# Designing a minibinder for POP5

The target is ribonuclease P/MRP protein subunit POP5 from Schizosaccharomyces.

Target sequence: MVRFKSRYLLFEVLYPEAKEFFDYPTIPSDSSITTSSLSKIIRTMVAENFGDVGIGKVASSLTVKYFSPNTSTGILRVSRQHFRLAWAALVLIRELYGKPVIIRVVRVSGTIKKAELAAIERNKSEIHNISLMDEPIEV

Starting binder sequence: GKEERKRLLRALRQLQDQAAYLASYLKNNKDGGMSDSEYDFIIANIKDIMDLIGDIQDILDDDDDQ

Folding the sequences together gives this model.
Amino acid sequence: MVRFKSRYLLFEVLYPEAKEFFDYPTIPSDSSITTSSLSKIIRTMVAENFGDVGIGKVASSLTVKYFSPNTSTGILRVSRQHFRLAWAALVLIRELYGKPVIIRVVRVSGTIKKAELAAIERNKSEIHNISLMDEPIEV
Amino acid sequence: GKEERKRLLRALRQLQDQAAYLASYLKNNKDGGMSDSEYDFIIANIKDIMDLIGDIQDILDDDDDQ
């Protein structure tokens, strides 16, 4: 059995032009954005900023594992050795589907489970601000 | 090589430009009712960008082939 050493980057997308109706971070993304389309955008940013050497270091391990348009939250899997290049590529993305964006990596985790739990925790904080009765429970 | 070094230097410039954009974003929005969450998001992002600049500079320093 072979185990790859990966990092999971939990990232959030802020839309500076859309906050007229929503407070950050509850601003939804375009529903046509998919894990596949985001993975392609991120790989393109790596290639543009770091060249063939950069893409060779991260491309085989780089995959968006999760993206929720409703919460503009995603999880990017990348190699442990080069996750900082993927991080830089994320922060350099300045628009998605024609809209200005600001992307931040808010958590780095060693397992997908920890990254998913962190995403749920942050989404519940957002839902709580809009008066939903959904309190976390232990276990 | 020289091509990769030019790209890394351009990437550093773009990261510096992004940090400057975020700093300007803070100035332009601080009196406009920016929430604590938005402020913290932007401040932390600037700090992360400064750390990433350092990491790329380390890559450039390690590429000292003669």

All structures and binding effects described here are predicted by computation rather than measured in a laboratory.

## Step 1: L8T and L52V

In the model, do the binder replacements L8T and L52V tighten or loosen the complex?

Result: They loosen it greatly, so the starting sequence remains the working design. Binder Leu8 originally touches target Phe50, and Leu52 lies against target Arg84, Trp87 and Ala88. The variant has no reliable placement. Shorter, β-branched side chains may fit poorly and weaken the helices, but neither replacement can be singled out.

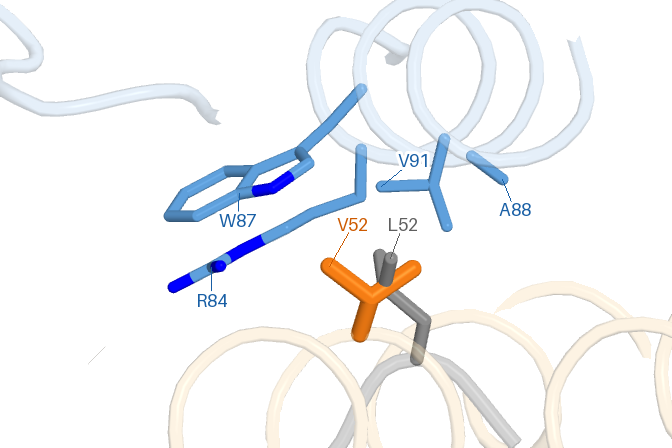
L52V near target Arg84, Trp87, Ala88 and Val91, with the old side chain gray, the new one orange and target residues blue. Dashes in these pictures mark polar contacts in a single prediction; the discussion ignores those that don't recur across predictions.

## Step 2: A11T

Is the A11T variant predicted to bind at least as well as the working design?

Result: Yes, it surpasses it and becomes the working design. Like alanine, Thr11 in the binder's first helix touches target Asn49 and Phe50. It also hydrogen-bonds to Asn49, including its backbone, so the added hydroxyl probably explains the gain.

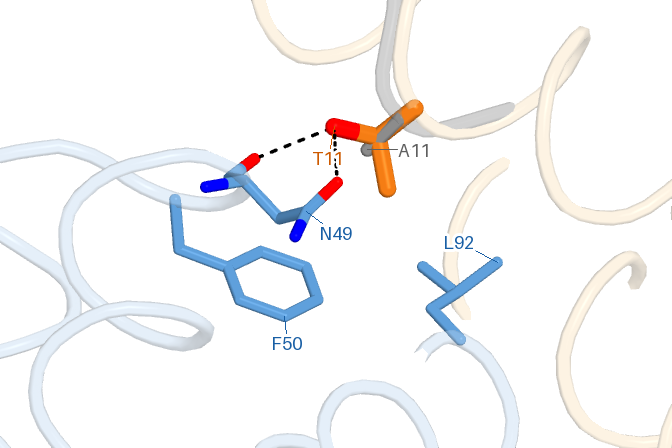
A11T near target Asn49, Phe50 and Leu92.

## Step 3: R7I and N45F

Does predicted binding get worse or better with R7I and N45F?

Result: Much worse, and both are dropped. Binder Arg7 rests along target Asn49, Phe50 and Gly51, while Asn45 hydrogen-bonds to the backbone of target Ile103 and touches Arg104. The variant cannot be placed with confidence. Phenylalanine cannot make that hydrogen bond and isoleucine lacks arginine's reach, so either could contribute.

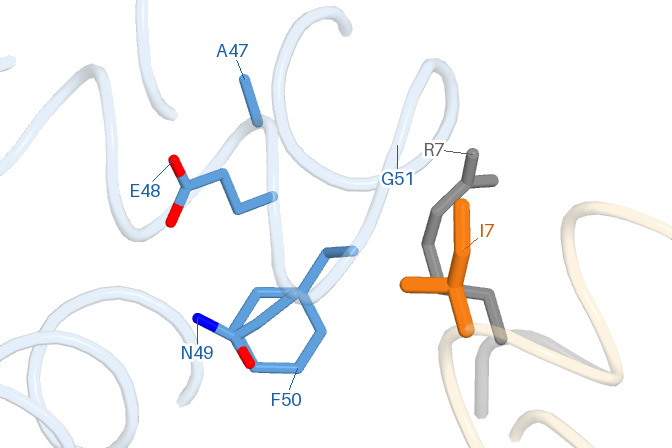
R7I near target Glu48, Asn49, Phe50 and Gly51.

## Step 4: E38T

If built, would the E38T variant be expected to outbind the working design?

Result: Probably not; it falls short and is set aside. Glu38, in the binder's second helix, touches target Leu14. Thr38 instead meets target Phe21 and hydrogen-bonds to the backbone of Phe21 and Phe22. Elsewhere, binder Leu52 gains contact with target Val91, and binder Asn29 loses a hydrogen bond to target Lys19. These mixed changes do not clearly explain the decline.

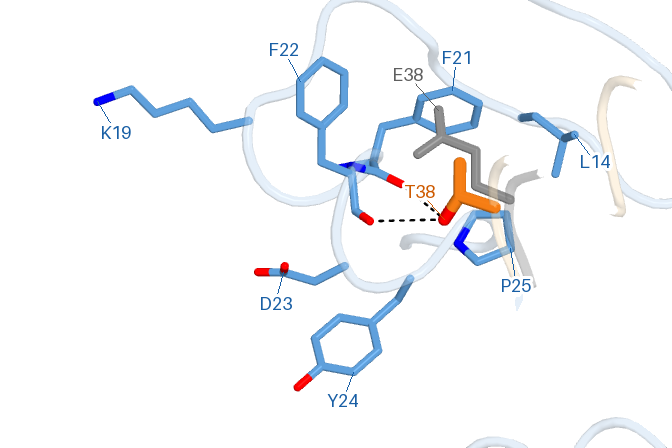
E38T near target Leu14, Lys19, Phe21 and Phe22.

## Step 5: Q18R and I56F

What do Q18R and I56F do to predicted binding?

Result: They strengthen it, and both join Thr11 in the working design. Binder Gln18 hydrogen-bonds to the backbone of target Val91. Arg18 extends this bonding to the backbone of Ile93 and Val101, despite lying against the like-charged target Arg94. Binder Phe56 keeps isoleucine's contact with target Phe50 and also reaches Arg84, Leu85 and Ala88. Binder Asn29 again loses its bond to target Lys19. The extra hydrogen bonds, the broader packing or both could account for the gain.

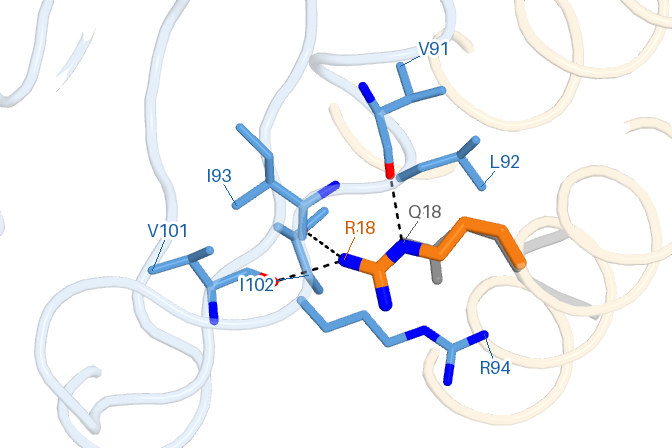
Q18R near target Val91, Ile93, Arg94 and Val101.

## Step 6: R7F and I49M

What is the call on R7F with I49M: keep, cut or indifferent?

Result: Cut; predicted binding worsens sharply. Binder Phe7 still touches target Phe50 and Gly51, but loses arginine's contact with Asn49 and its hydrogen bond to the Glu48 backbone. Binder Met49 meets target Val91, as isoleucine does. Binder Leu8, Thr11 and Tyr21 lose contacts, while others appear, including a salt bridge from binder Glu4 to target Lys57. The first helix may sit less well, though either replacement could be responsible.

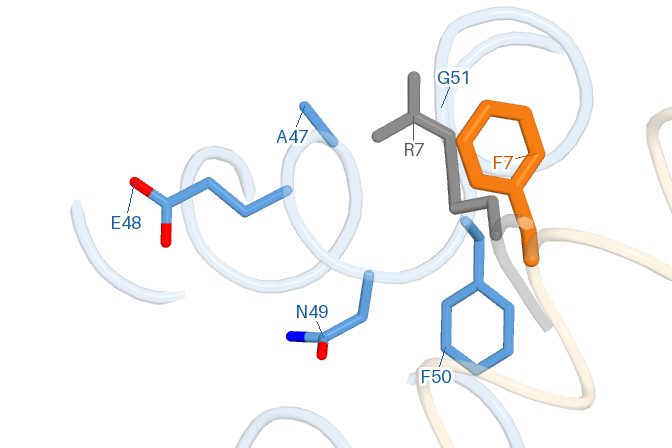
R7F near target Glu48, Asn49, Phe50 and Gly51.

## Step 7: E38I and D48W

Do E38I and D48W tighten or loosen the modelled complex?

Result: They loosen it severely and are discarded. In the working design, binder Glu38 forms a salt bridge with target Lys19 and touches Leu14 and Tyr24. Binder Asp48 pairs with target Arg104 and touches Trp87. No dependable arrangement emerges for the variant, perhaps because uncharged side chains cannot supply either salt bridge.

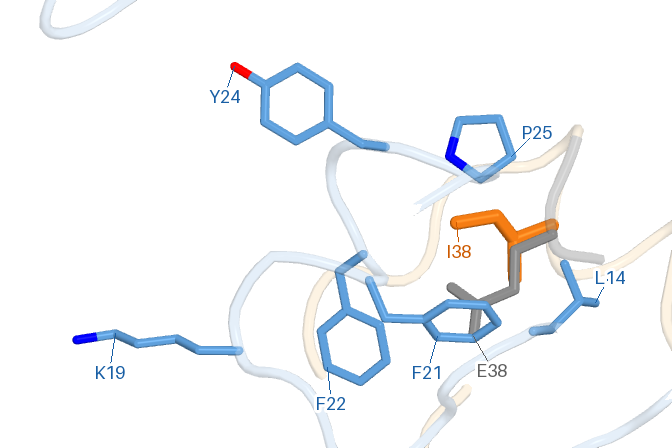
E38I near target Leu14, Lys19 and Tyr24.

## Step 8: R18Y

Does the R18Y variant at least match the working design in predicted binding?

Result: No, it falls short, so arginine stays. Binder Tyr18 touches target Val91 and Arg94 but makes none of arginine's backbone hydrogen bonds. Binder Tyr21 also loses target Ile102, while binder Ile42 gains target Leu14. The lost bonds probably matter more than relief from charge repulsion.

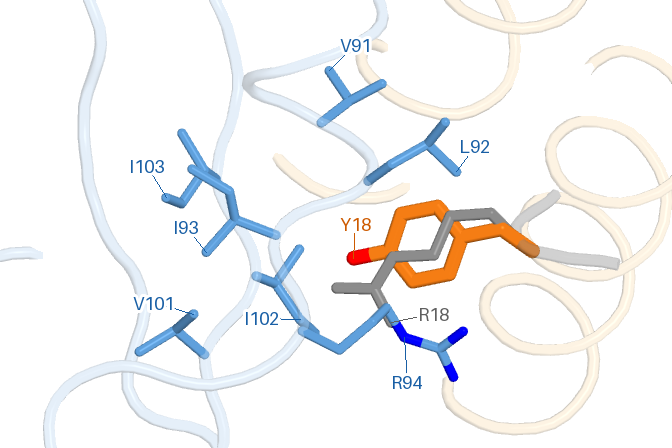
R18Y near target Val91, Ile93, Arg94 and Val101.

## Step 9: L8V and F41L

Is binding expected to get worse or better with L8V and F41L?

Result: Far worse; neither is kept. Binder Val8 loses leucine's hold on target Phe50. Binder Phe41 spans target Glu12, Leu14, Tyr24, Ile102 and Arg104, whereas Leu41 meets only Arg104, adding a backbone hydrogen bond. The Glu38 salt bridge and contacts from binder Ile42 and Ala44 disappear, while binder Met34 and Glu38 reach target Phe22. The smaller side chains probably leave the interface underfilled.

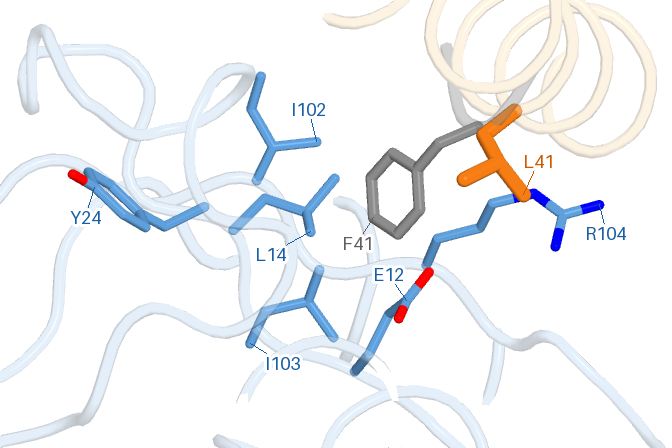
F41L near target Glu12, Leu14, Tyr24, Ile102 and Arg104.

## Step 10: L22K

Would the L22K variant be expected to beat the working design at binding?

Result: No, it falls far short and is rejected. Binder Lys22 touches target Ile102 just as leucine does, but binder Tyr25 loses its contact there. A charged group probably suits this hydrophobic spot poorly.

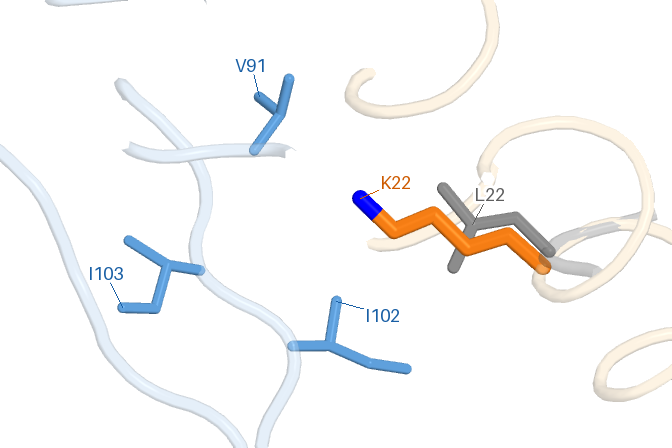
L22K near target Val91, Ile102 and Ile103.

## Step 11: S37G

What does S37G do to modelled binding?

Result: Nothing notable; it holds steady, and serine stays. Binder Ser37 only grazes target Tyr24, and glycine makes no lasting contact, so there seems to be little to lose.

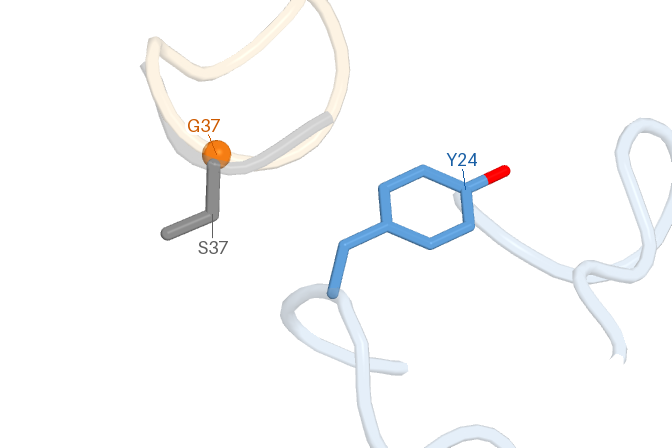
S37G near target Tyr24.

## Step 12: D48E

What is the call on D48E: keep, cut or indifferent?

Result: Indifferent; predicted binding is about flat, and aspartate remains. Binder Glu48 preserves both the salt bridge to target Arg104 and the contact with Trp87. The site appears to accept either length of acidic side chain.

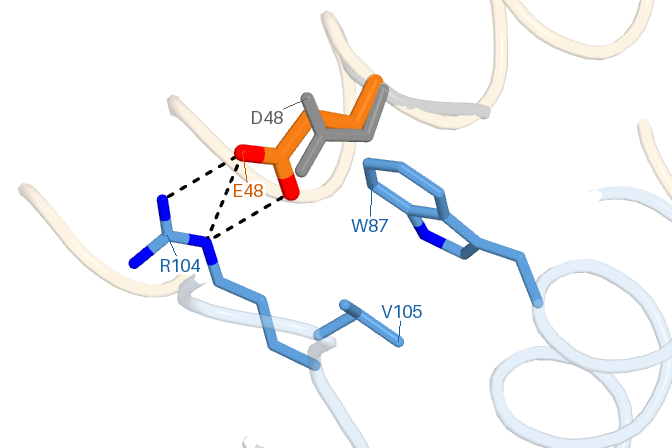
D48E near target Trp87, Arg104 and Val105.

## Step 13: T11H and L52Q

In the model, do T11H and L52Q tighten or loosen the complex?

Result: They loosen it greatly and are dropped. Binder Thr11 hydrogen-bonds to the backbone of target Asn49, and Leu52 covers target Arg84, Trp87 and Ala88. The variant's position is uncertain. Histidine may crowd the first site, or polar glutamine may suit the second poorly.

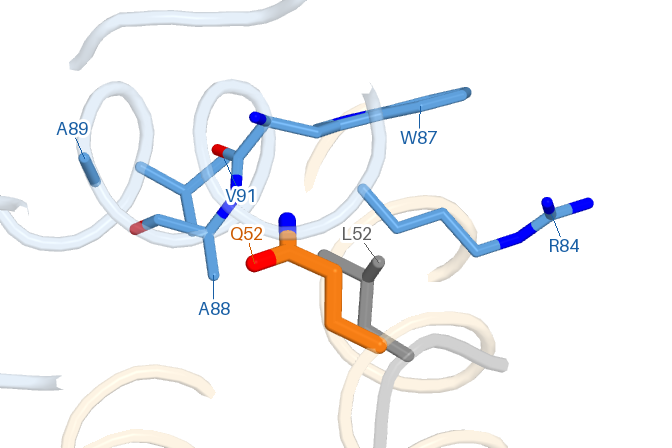
L52Q near target Arg84, Trp87 and Ala88, with the variant overlaid on the earlier design's pose.

## Step 14: L15R and Y21E

Is the variant with L15R and Y21E predicted to be at least as good as the working design?

Result: No, it misses by a wide margin and is discarded. Binder Leu15 rests on target Leu92, and Tyr21 on target Ile102. The variant finds no convincing fit, plausibly because both replacements bring charge to hydrophobic contacts.

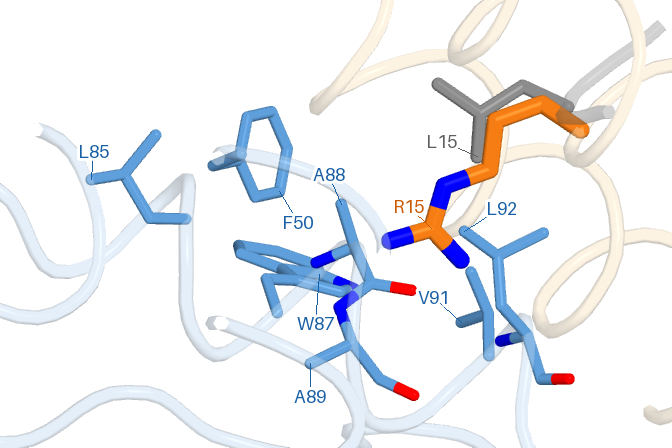
L15R near target Phe50, Val91 and Leu92, with the variant overlaid on the earlier design's pose.

## Step 15: L22K and F41Y

Does predicted binding get worse or better with L22K and F41Y?

Result: Much worse, so neither is adopted. Binder Leu22 and Phe41 both touch target Ile102, and with them replaced the complex cannot be modelled reliably. Because L22K alone already fares badly, this says little about tyrosine's added hydroxyl.

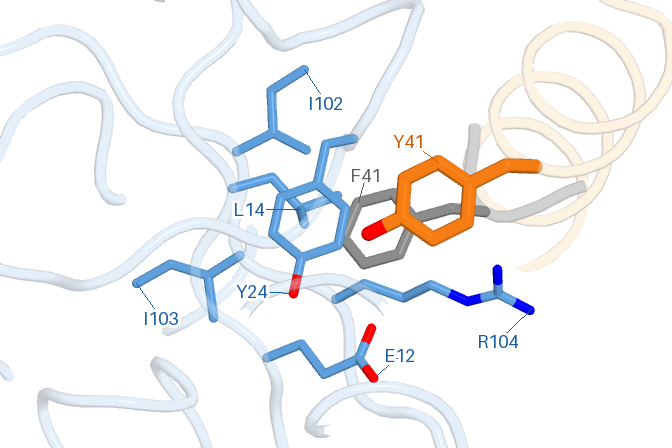
F41Y near target Glu12, Leu14, Tyr24, Ile102 and Arg104.

## Step 16: F41L

Would a variant with only F41L be expected to outbind the working design?

Result: No, it falls far short, and phenylalanine stays. Binder Leu41 keeps contact with target Arg104 but loses Glu12, Leu14, Tyr24 and Ile102. This replacement is enough for a large decline without L8V, probably because leucine cannot cover the surface that the ring spans.

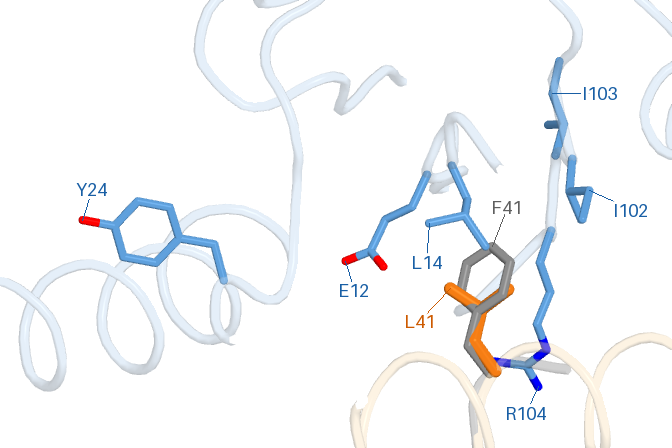
F41L near target Glu12, Leu14, Tyr24, Ile102 and Arg104.

## What this target wants from a binder

The best design comes from step 5 and carries A11T, Q18R and I56F. Its interface is modelled with confidence, and it is predicted to bind better than the starting design.

Final binder sequence: GKEERKRLLRTLRQLQDRAAYLASYLKNNKDGGMSDSEYDFIIANIKDIMDLIGDFQDILDDDDDQ

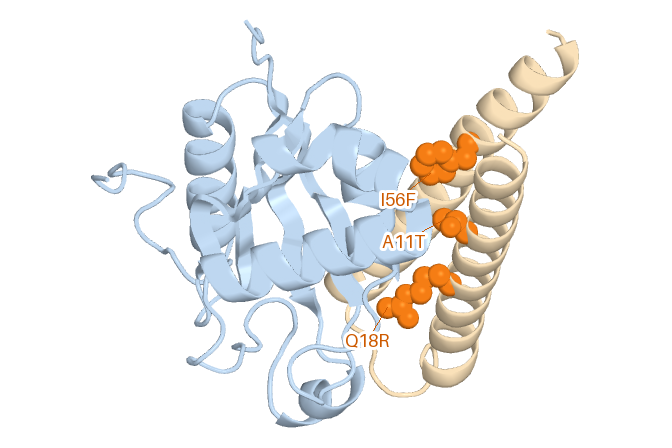
The final complex, with the target pale blue, the binder pale orange and side chains that differ from the start as orange spheres.

On the binder's first helix, the predictions favor small, hydrogen-bonding Thr11 beside target Asn49, long Arg18 reaching the target backbone around Val91, and hydrophobic Leu22 against target Ile102. On the second, they favor aromatic Phe41 across the target's strands and Glu38 near target Lys19. Either acid serves at binder position 48, opposite target Arg104, and position 37 tolerates glycine.

Other preferences are less certain because they rest on paired replacements. These include binder Arg7 and Asn45 for backbone hydrogen bonds, and Leu8, Leu15, Tyr21, Leu52 and Phe56 for hydrophobic contact.

The predictions argue against putting charge on hydrophobic contacts, shrinking the ring at position 41, or trading away arginine's hydrogen bonds at position 18.